Our starting design is a nanobody that sits against two loops and the neighbouring strands of its target, an MmcQ/YjbR family DNA-binding protein.

Here is the target: MHIEEYRDYCLSFPHTSEEFPFDEKTLVFKVAGKMFALTDVEEFGRVNLKCDPEEAIQLREQFPAVTAGYHMSKKHWNTVEVNGGVSDELIREWIKDSYDLVVQSLTKKLRGELGL

And here is the starting binder: EVQLLESGGGLVQPGGSLRLSCAASGFNFNEYLMSWVRQAPGKGPEWVSGIEEDGSKTYYARSVKGRFTISRDNSKNTLYLQMNSLRAEDTAVYYCARALGLEEFNEENLNRLYRGQGTLVTVSS

In silico complex, binder last:
Amino acid sequence: MHIEEYRDYCLSFPHTSEEFPFDEKTLVFKVAGKMFALTDVEEFGRVNLKCDPEEAIQLREQFPAVTAGYHMSKKHWNTVEVNGGVSDELIREWIKDSYDLVVQSLTKKLRGELGL
Amino acid sequence: EVQLLESGGGLVQPGGSLRLSCAASGFNFNEYLMSWVRQAPGKGPEWVSGIEEDGSKTYYARSVKGRFTISRDNSKNTLYLQMNSLRAEDTAVYYCARALGLEEFNEENLNRLYRGQGTLVTVSS
């Protein structure tokens, strides 16, 4: 998976945006102002995705390419090596899971207003 | 008990410099990302700068990049902010804050991250 494919897929979901909130190389994707994915655009090789804490532990045990979130809360985030032996299809599934988790954390009122 | 004690604020003229310090206790300092958050009178809190647990990478808001330098000394449980080329818009109470990850610096309610009274920086001619 190339950075352009990663970026385009993250932005394909409703109400998403991208920005550089911390420095000029950490690209952050948000839904309704909340982070669900990020990467380093200068050295693309790892992505950070939000994950259910119980599932995050299972994924780290099952996939060598999956480790505890780098620079992120280890409880809620995984780091995935994009060319580390997992398929692009599985990475896309995990991106969608991250997006869905963040959407579920929004209030019912906000979800209704946004059609989520 | 987690304690964060800010110091080093004061009155300074535009273009001047100050160095802020934050003494930390009651937790394993080297296990947390640290940051500076400021709050101008009548405004909400604004994230200023952050630093990783080992000091290997630093982060800055665009408004302060190139003028401010964050650093830490894990042997002394102390966080620092060197502020140069100060401007009137830098006038605020400055707080230090801790986090487990970068996502906490992007929260709308930054005041959940800091515990101390802060230190007042006033930039006035």
């Amino acid at each position: 998976m190339h950075i352009e494919e990663y970026r385009d897929y993250c932005l394909s979901f409703p109400h998403t945006s991208e920005e550089f909130p911390f420095d000029e190389k950490t690209l952050v994707f948000k839904v309704a102002g909340k982070m669900f994915a990020l990467t380093d655009v200068e050295e693309f090789g790892r992505v950070n995705l939000k994950c259910d804490p119980e599932e995050a532990i299972q994924l780290r045990e099952q996939f060598p390419a999956v480790t505890a979130g780098y620079h992120m809360s280890k409880k809620h985030w995984n780091t995935v090596e994009v060319n580390g032996g997992v398929s692009d299809e599985l990475i896309r599934e995990w991106i969608k899971d991250s997006y869905d988790l963040v959407v579920q954390s929004l209030t019912k009122k906000l979800r209704g207003e946004l059609g989520l | 008990e987690v304690q964060l004690l800010e110091s080093g604020g004061g009155l300074v003229q535009p273009g001047g410099s100050l160095r802020l310090s934050c003494a930390a206790s009651g937790f394993n300092f080297n296990e947390y990302l640290m940051s500076w958050v400021r709050q101008a009178p009548g405004k909400g809190p604004e994230w200023v700068s952050g630093i990783e647990e080992d000091g290997s990478k630093t982060y800055y808001a665009r408004s302060v990049k190139g003028r401010f330098t964050i650093s830490r000394d894990n042997s002394k449980n102390t966080l620092y902010l060197q502020m140069n080329s100060l401007r009137a818009e830098d006038t605020a109470v400055y707080y230090c804050a801790r986090a487990l990850g970068l996502e906490e610096f992007n929260e709308e309610n930054l005041n959940r991250l800091y515990r101390g009274q802060g230190t007042l920086v006033t930039v006035s001619s």

Numbering is sequential along each chain, not by an antibody scheme. Every structure and binding verdict here is a prediction from a modelled interface, not a measurement.

On the first target loop, Phe22 is surrounded by the binder's Trp47, Tyr59, Leu102 and Phe105. On the second, His71 meets the binder's Glu52 and Leu102, while Met72 and Ser73 meet its Glu103. We compare each mutant with the best design so far, which we call the reference.

We begin with leucine in place of Phe105, a CDR3 residue resting against the target's Phe22. This mutant is predicted to be a better binder, and it becomes the reference. The leucine only grazes Phe22, so the contacts don't readily explain the gain.

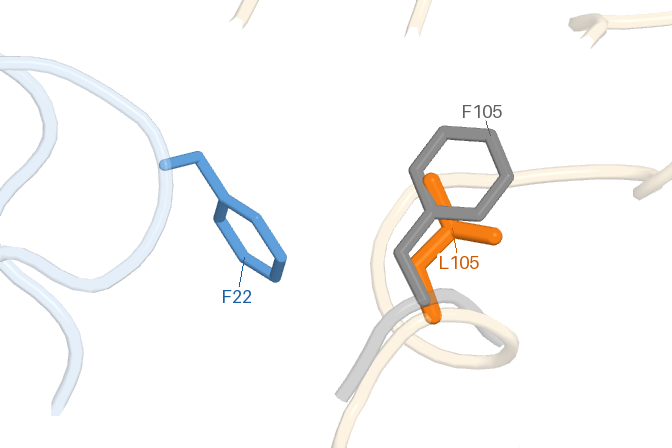
Leucine in place of Phe105 beside target Phe22, with the old side chain gray, the new one orange and the target blue. Dashes in these pictures mark polar contacts in a single prediction; the text follows the consensus of the predictions, so the two can differ.

Next come arginine in place of Tyr59 and isoleucine in place of Leu105. The tyrosine, in CDR2, lies against the target's Phe22 and Asp23, while the leucine brushes Phe22. The predicted hold loosens drastically, and we keep neither swap. No reliable pose emerges. Losing the aromatic ring may be responsible, but this pair cannot tell us.

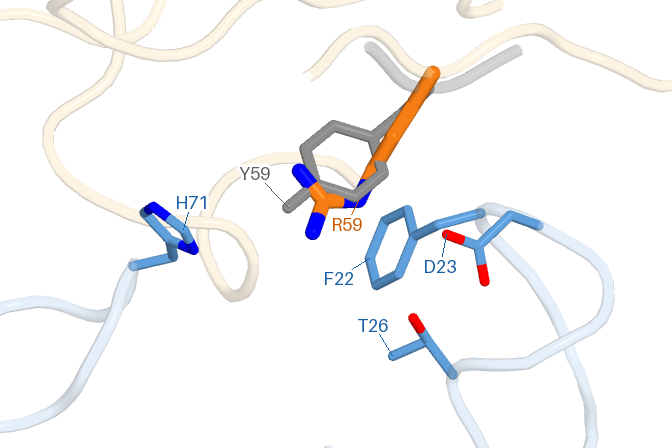
Arginine in place of Tyr59, with target Phe22, Asp23, Thr26 and His71.

Now take tyrosine in place of Lys57, with leucine in place of Asn106. The lysine forms a salt bridge with target Asp23 but sits near the like charge of target Lys25. The asparagine hydrogen-bonds to the target's Lys30 and Gly33 backbone and touches Met35. The modelled interface is plausibly more stable, so both swaps enter the reference.

Tyr57 hydrogen-bonds to Asp23 and leans on Lys25, and Leu106 settles among the target's Pro21, Phe22, Lys30 and Met35. The binder's Leu105 now meets Phe22 properly, and its Glu108 pairs with Lys30. Relief of repulsion and extra nonpolar burial could both contribute.

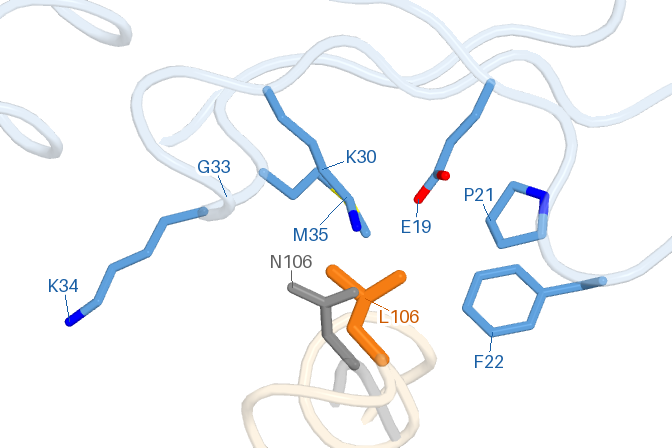
Leucine in place of Asn106, with target Pro21, Phe22, Lys30 and Met35.

What about valine in place of Glu103? This CDR3 glutamate lies along the target's Met35, Met72 and Trp77 and hydrogen-bonds to the Ser73 backbone. The prediction flags a possible large loss of affinity, and glutamate stays. Valine touches both methionines but misses Trp77 and Ser73, suggesting that reach or a polar tip matters.

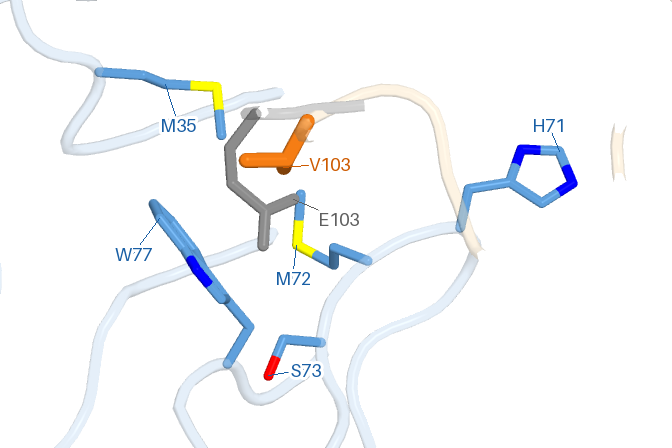
Valine in place of Glu103, with target Met35, Met72, Ser73 and Trp77.

In CDR2 we have valine in place of Glu52, which touches and hydrogen-bonds to target His71. The predicted effect on binding is positive, and this becomes the reference. Valine keeps the contact without the bond. The binder's Tyr59 now hydrogen-bonds to His71, while its Tyr57 touches that histidine and bonds to target Lys25. Perhaps a small, neutral side chain lets the tyrosines settle closer.

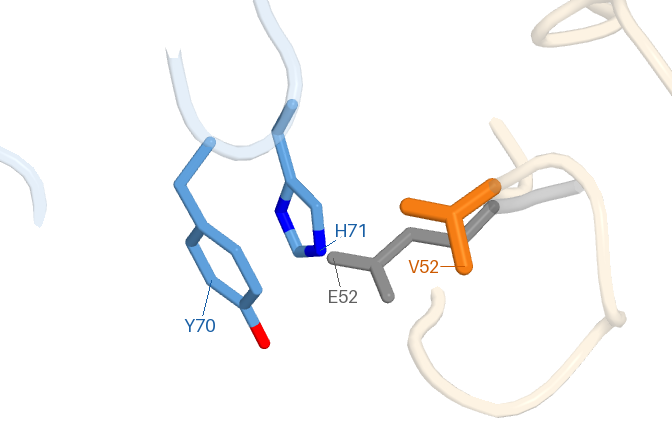
Valine in place of Glu52, with target Tyr70 and His71.

The next mutant has threonine in place of Tyr57 and glutamate in place of Leu106. On the target, the tyrosine meets Lys25 and His71, and the leucine covers Pro21, Phe22 and Met35. It is predicted to be a worse binder, so the reference stands. Threonine retains only His71. Glutamate touches Met35 and bonds to its backbone but leaves Pro21 and Phe22, while binder Glu108 switches from target Lys30 to Lys34.

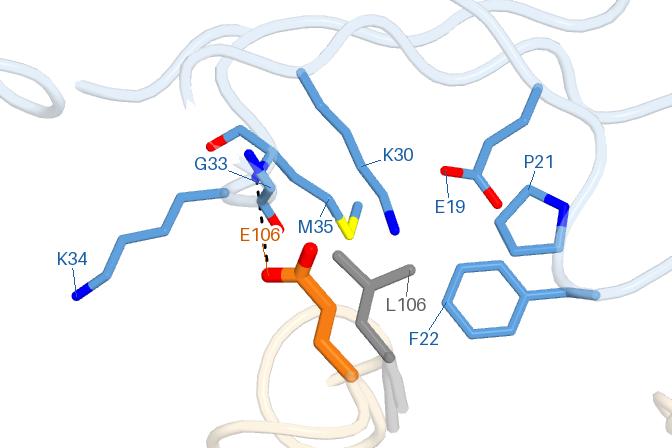
Glutamate in place of Leu106, with target Pro21, Phe22, Lys30, Lys34 and Met35.

Now consider threonine in place of Tyr57 alone, again removing the ring that meets target Lys25 and His71. The predicted hold is essentially unchanged, and we keep tyrosine. Threonine touches just His71, so the Lys25 contacts seem dispensable. That points to Glu106 as the previous mutant's likely problem, a charge on a largely nonpolar patch.

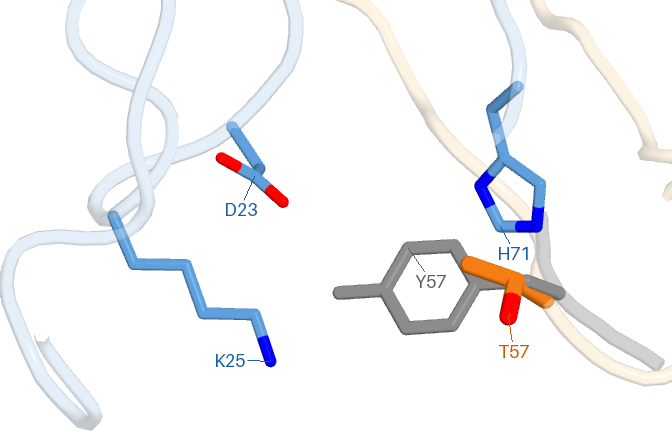
Threonine in place of Tyr57, with target Asp23, Lys25 and His71.

We turn to tyrosine in place of Leu102, with aspartate in place of Leu106. Leu102 spans target Phe22 and His71 and shares a backbone hydrogen bond with the histidine; Leu106 covers the Pro21, Phe22 and Met35 patch. The modelled interface is plausibly much less stable, and we drop both.

Tyr102 keeps those contacts and adds target Met72. Asp106 gains a salt bridge to target Lys30 but gives up Pro21 and Phe22, and binder Tyr57 loses its His71 contact and Lys25 bond. Lost nonpolar cover or crowding by the new ring could be to blame.

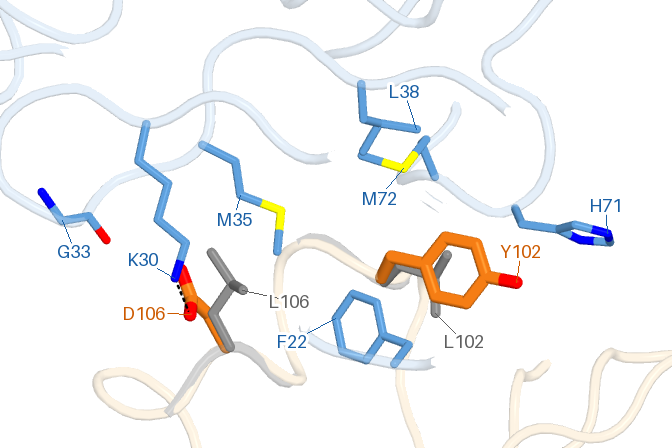
Tyrosine in place of Leu102 and aspartate in place of Leu106, with target Phe22, Lys30, Met35, His71 and Met72.

Here is lysine in place of Tyr59, which touches the target's Phe22, Asp23 and His71 and hydrogen-bonds to that histidine. A possible large affinity loss is predicted, so tyrosine stays. The pose shifts, lysine bonds to the backbone of target Pro21, and binder Trp47 comes off Phe22. The ring probably braces both target loops in a way a flexible chain cannot.

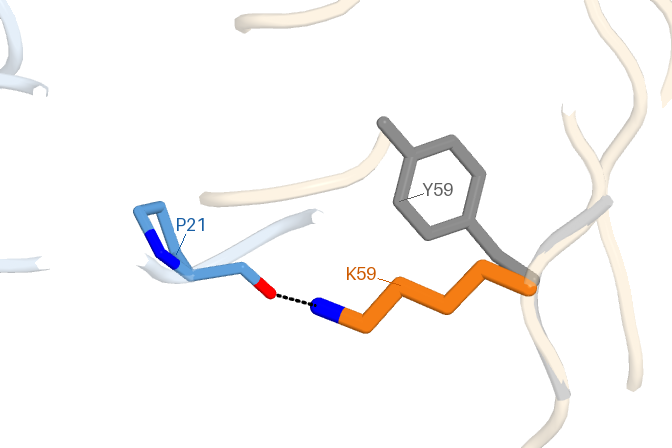
Lysine in place of Tyr59 near target Pro21, with the old binder laid onto the new pose.

Then we have glutamate in place of Tyr57, the neighbour of target Lys25 and His71. The computed effect on binding is about neutral, and the reference is unchanged. Glutamate forms a salt bridge with Lys25, which may offset losing its own His71 contact and binder Tyr59's bond to that histidine.

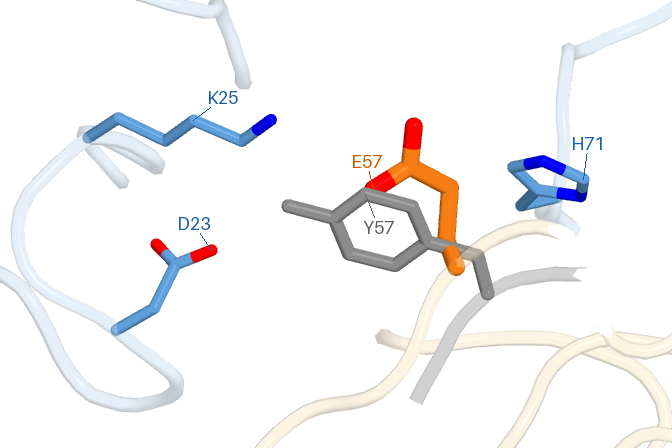
Glutamate in place of Tyr57, with target Asp23, Lys25 and His71.

Consider isoleucine in place of Glu103. In this reference, the glutamate lies against target Met35, Met72 and Trp77, hydrogen-bonding to Trp77 and the Ser73 backbone. The mutant is predicted to be a far worse binder and is set aside. Isoleucine touches the same three side chains but makes neither bond, and binder Leu100 loses its backbone pairing with Ser73. Nonpolar contact alone appears insufficient here.

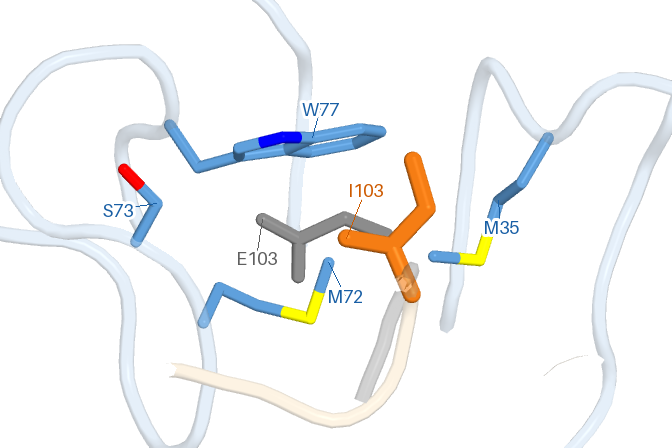
Isoleucine in place of Glu103, with target Met35, Met72, Ser73 and Trp77.

Another pair puts aspartate in place of Tyr57 and isoleucine in place of Leu102. Both old residues touch target His71, with the tyrosine also reaching Lys25 and the leucine Phe22. The predicted hold loosens, and neither is kept. Aspartate hardly reaches the target. Isoleucine keeps Phe22 and the backbone bond but no longer nestles against His71, and binder Tyr59 loses its bond there. A looser enclosure of the histidine may be the cause, through either swap.

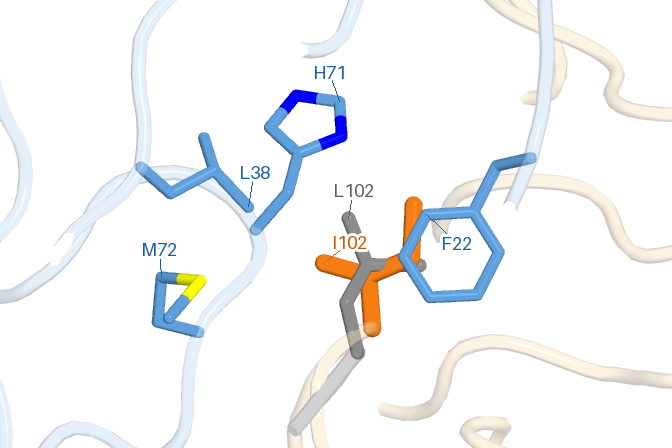
Isoleucine in place of Leu102, with target Phe22, Leu38, His71 and Met72.

Next are arginine in place of Glu103 and proline in place of Arg112. The glutamate bonds to target Ser73 and Trp77, while Arg112 sits near another positive charge, target Lys34. The modelled interface is plausibly far less stable, so the reference stays. The binder cannot be placed with confidence. Arginine may fail as a stand-in for a hydrogen-bond acceptor, or proline may distort CDR3.

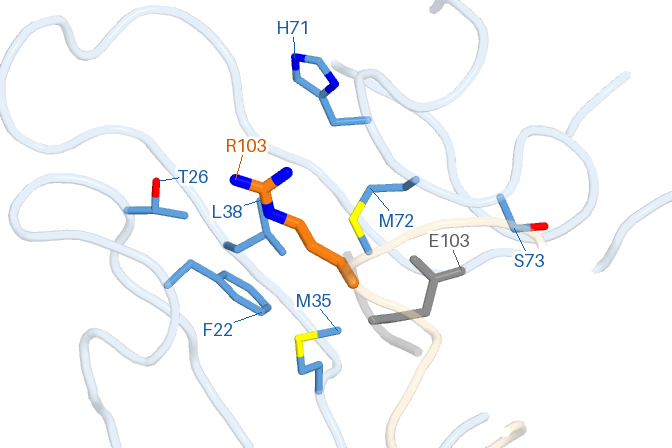
Arginine in place of Glu103, with target Met35, His71, Met72 and Ser73.

Over in CDR1, we have asparagine in place of Leu33, which only skims target His71. The prediction flags a possible large drop in affinity, and leucine remains. Asparagine skims His71 too, so the contacts leave this result unexplained.

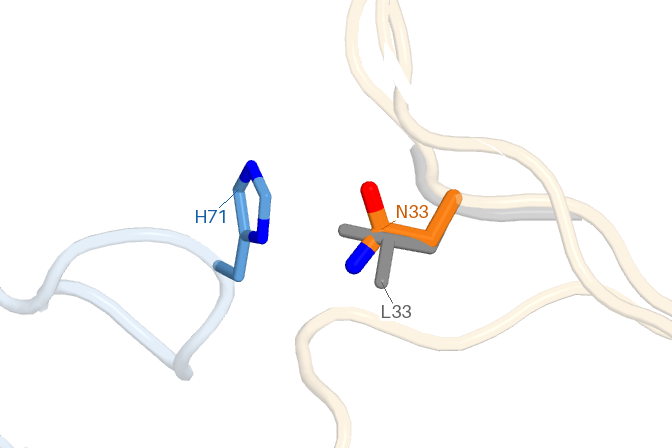
Asparagine in place of Leu33, with target His71.

What about tryptophan in place of Gly101, which makes only glancing contact with target His71, Met72 and Ser73? The predicted effect is strongly negative, and glycine stays. Tryptophan rests on Met72 and Ser73, but the partners of His71 change: the binder's Leu33 and Glu53 engage it, while Tyr57's contact and Tyr59's bond disappear. The bulk may disturb how this loop is seated.

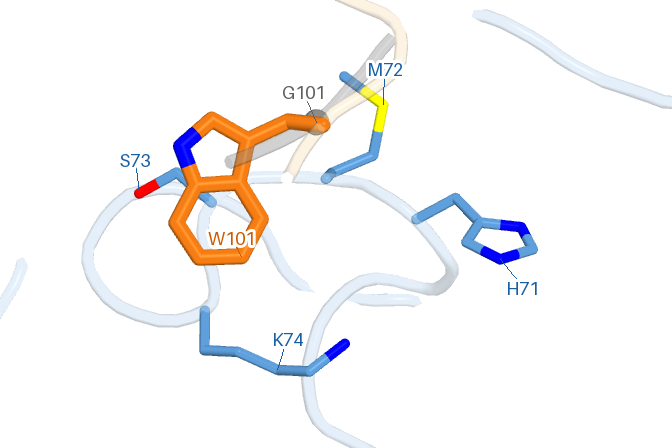
Tryptophan in place of Gly101, with target His71, Met72, Ser73 and Lys74.

Now come isoleucine in place of Val52, beside target His71, and glutamine in place of Leu106, over target Pro21, Phe22 and Met35. This mutant is computed to be a worse binder and is not kept. Isoleucine still touches His71, glutamine retains only Met35, and binder Glu103 leaves both methionines while pairing with target Lys50. Uncovering the nonpolar patch is a plausible cause, though the swaps are not separated.

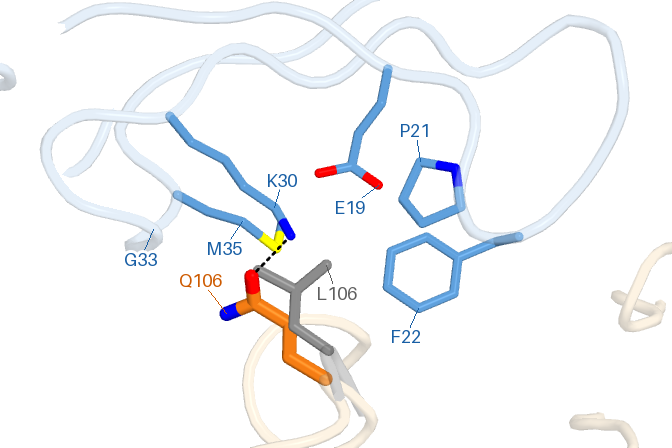
Glutamine in place of Leu106, with target Pro21, Phe22, Lys30 and Met35.

Take valine in place of Leu106, on that same target patch of Pro21, Phe22 and Met35. The predicted hold is about the same, and we retain leucine. Valine touches target Lys30 instead, so nonpolar character may matter more here than covering those particular residues.

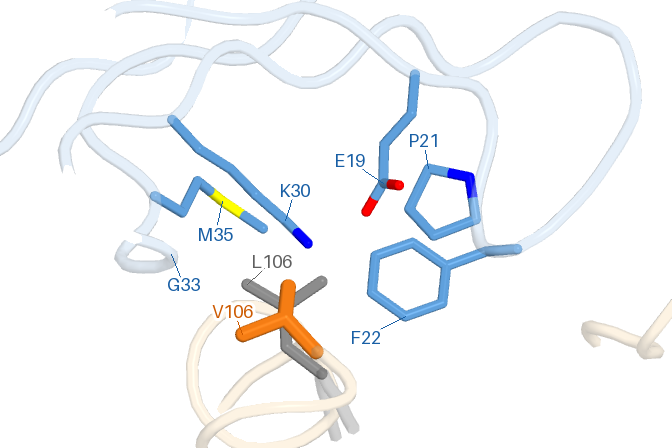
Valine in place of Leu106, with target Pro21, Phe22, Lys30 and Met35.

The best of the series therefore carries valine in place of Glu52, tyrosine in place of Lys57, and leucines in place of Phe105 and Asn106. It is predicted to bind far better than the start, with a confidently modelled interface.

Its sequence is: EVQLLESGGGLVQPGGSLRLSCAASGFNFNEYLMSWVRQAPGKGPEWVSGIVEDGSYTYYARSVKGRFTISRDNSKNTLYLQMNSLRAEDTAVYYCARALGLEELLEENLNRLYRGQGTLVTVSS

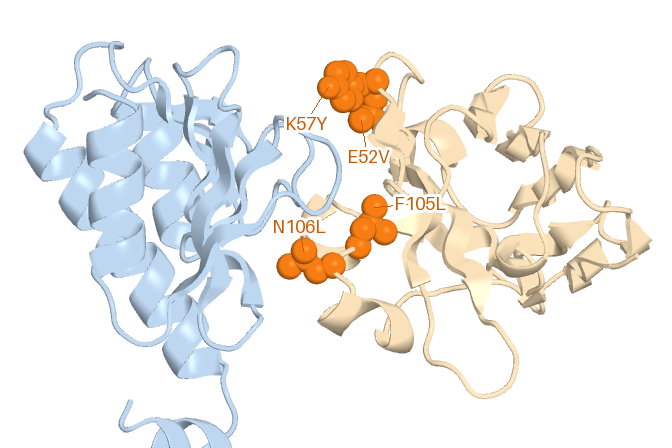
The whole final complex, with the target pale blue, the binder pale orange and side chains that differ from the start as orange spheres.

So what does this target want? The predictions favor a mostly nonpolar enclosure for its Phe22, built from the binder's Trp47, Tyr59, Leu102, Leu105 and Leu106, with Tyr59 and Leu102 also reaching target His71. They favor glutamate at binder position 103, lying along the target's methionines and hydrogen-bonding to its Ser73 and Trp77.

Elsewhere on the binder, they prefer valine to glutamate at 52, leucine to phenylalanine at 105, and leucine or valine at 106. Position 57 is permissive, taking tyrosine, threonine or glutamate about equally. They argue against a positive side chain at 59, a purely nonpolar one at 103, tryptophan's bulk at 101, asparagine at 33 and, on the evidence of paired swaps, a polar or charged residue at 106.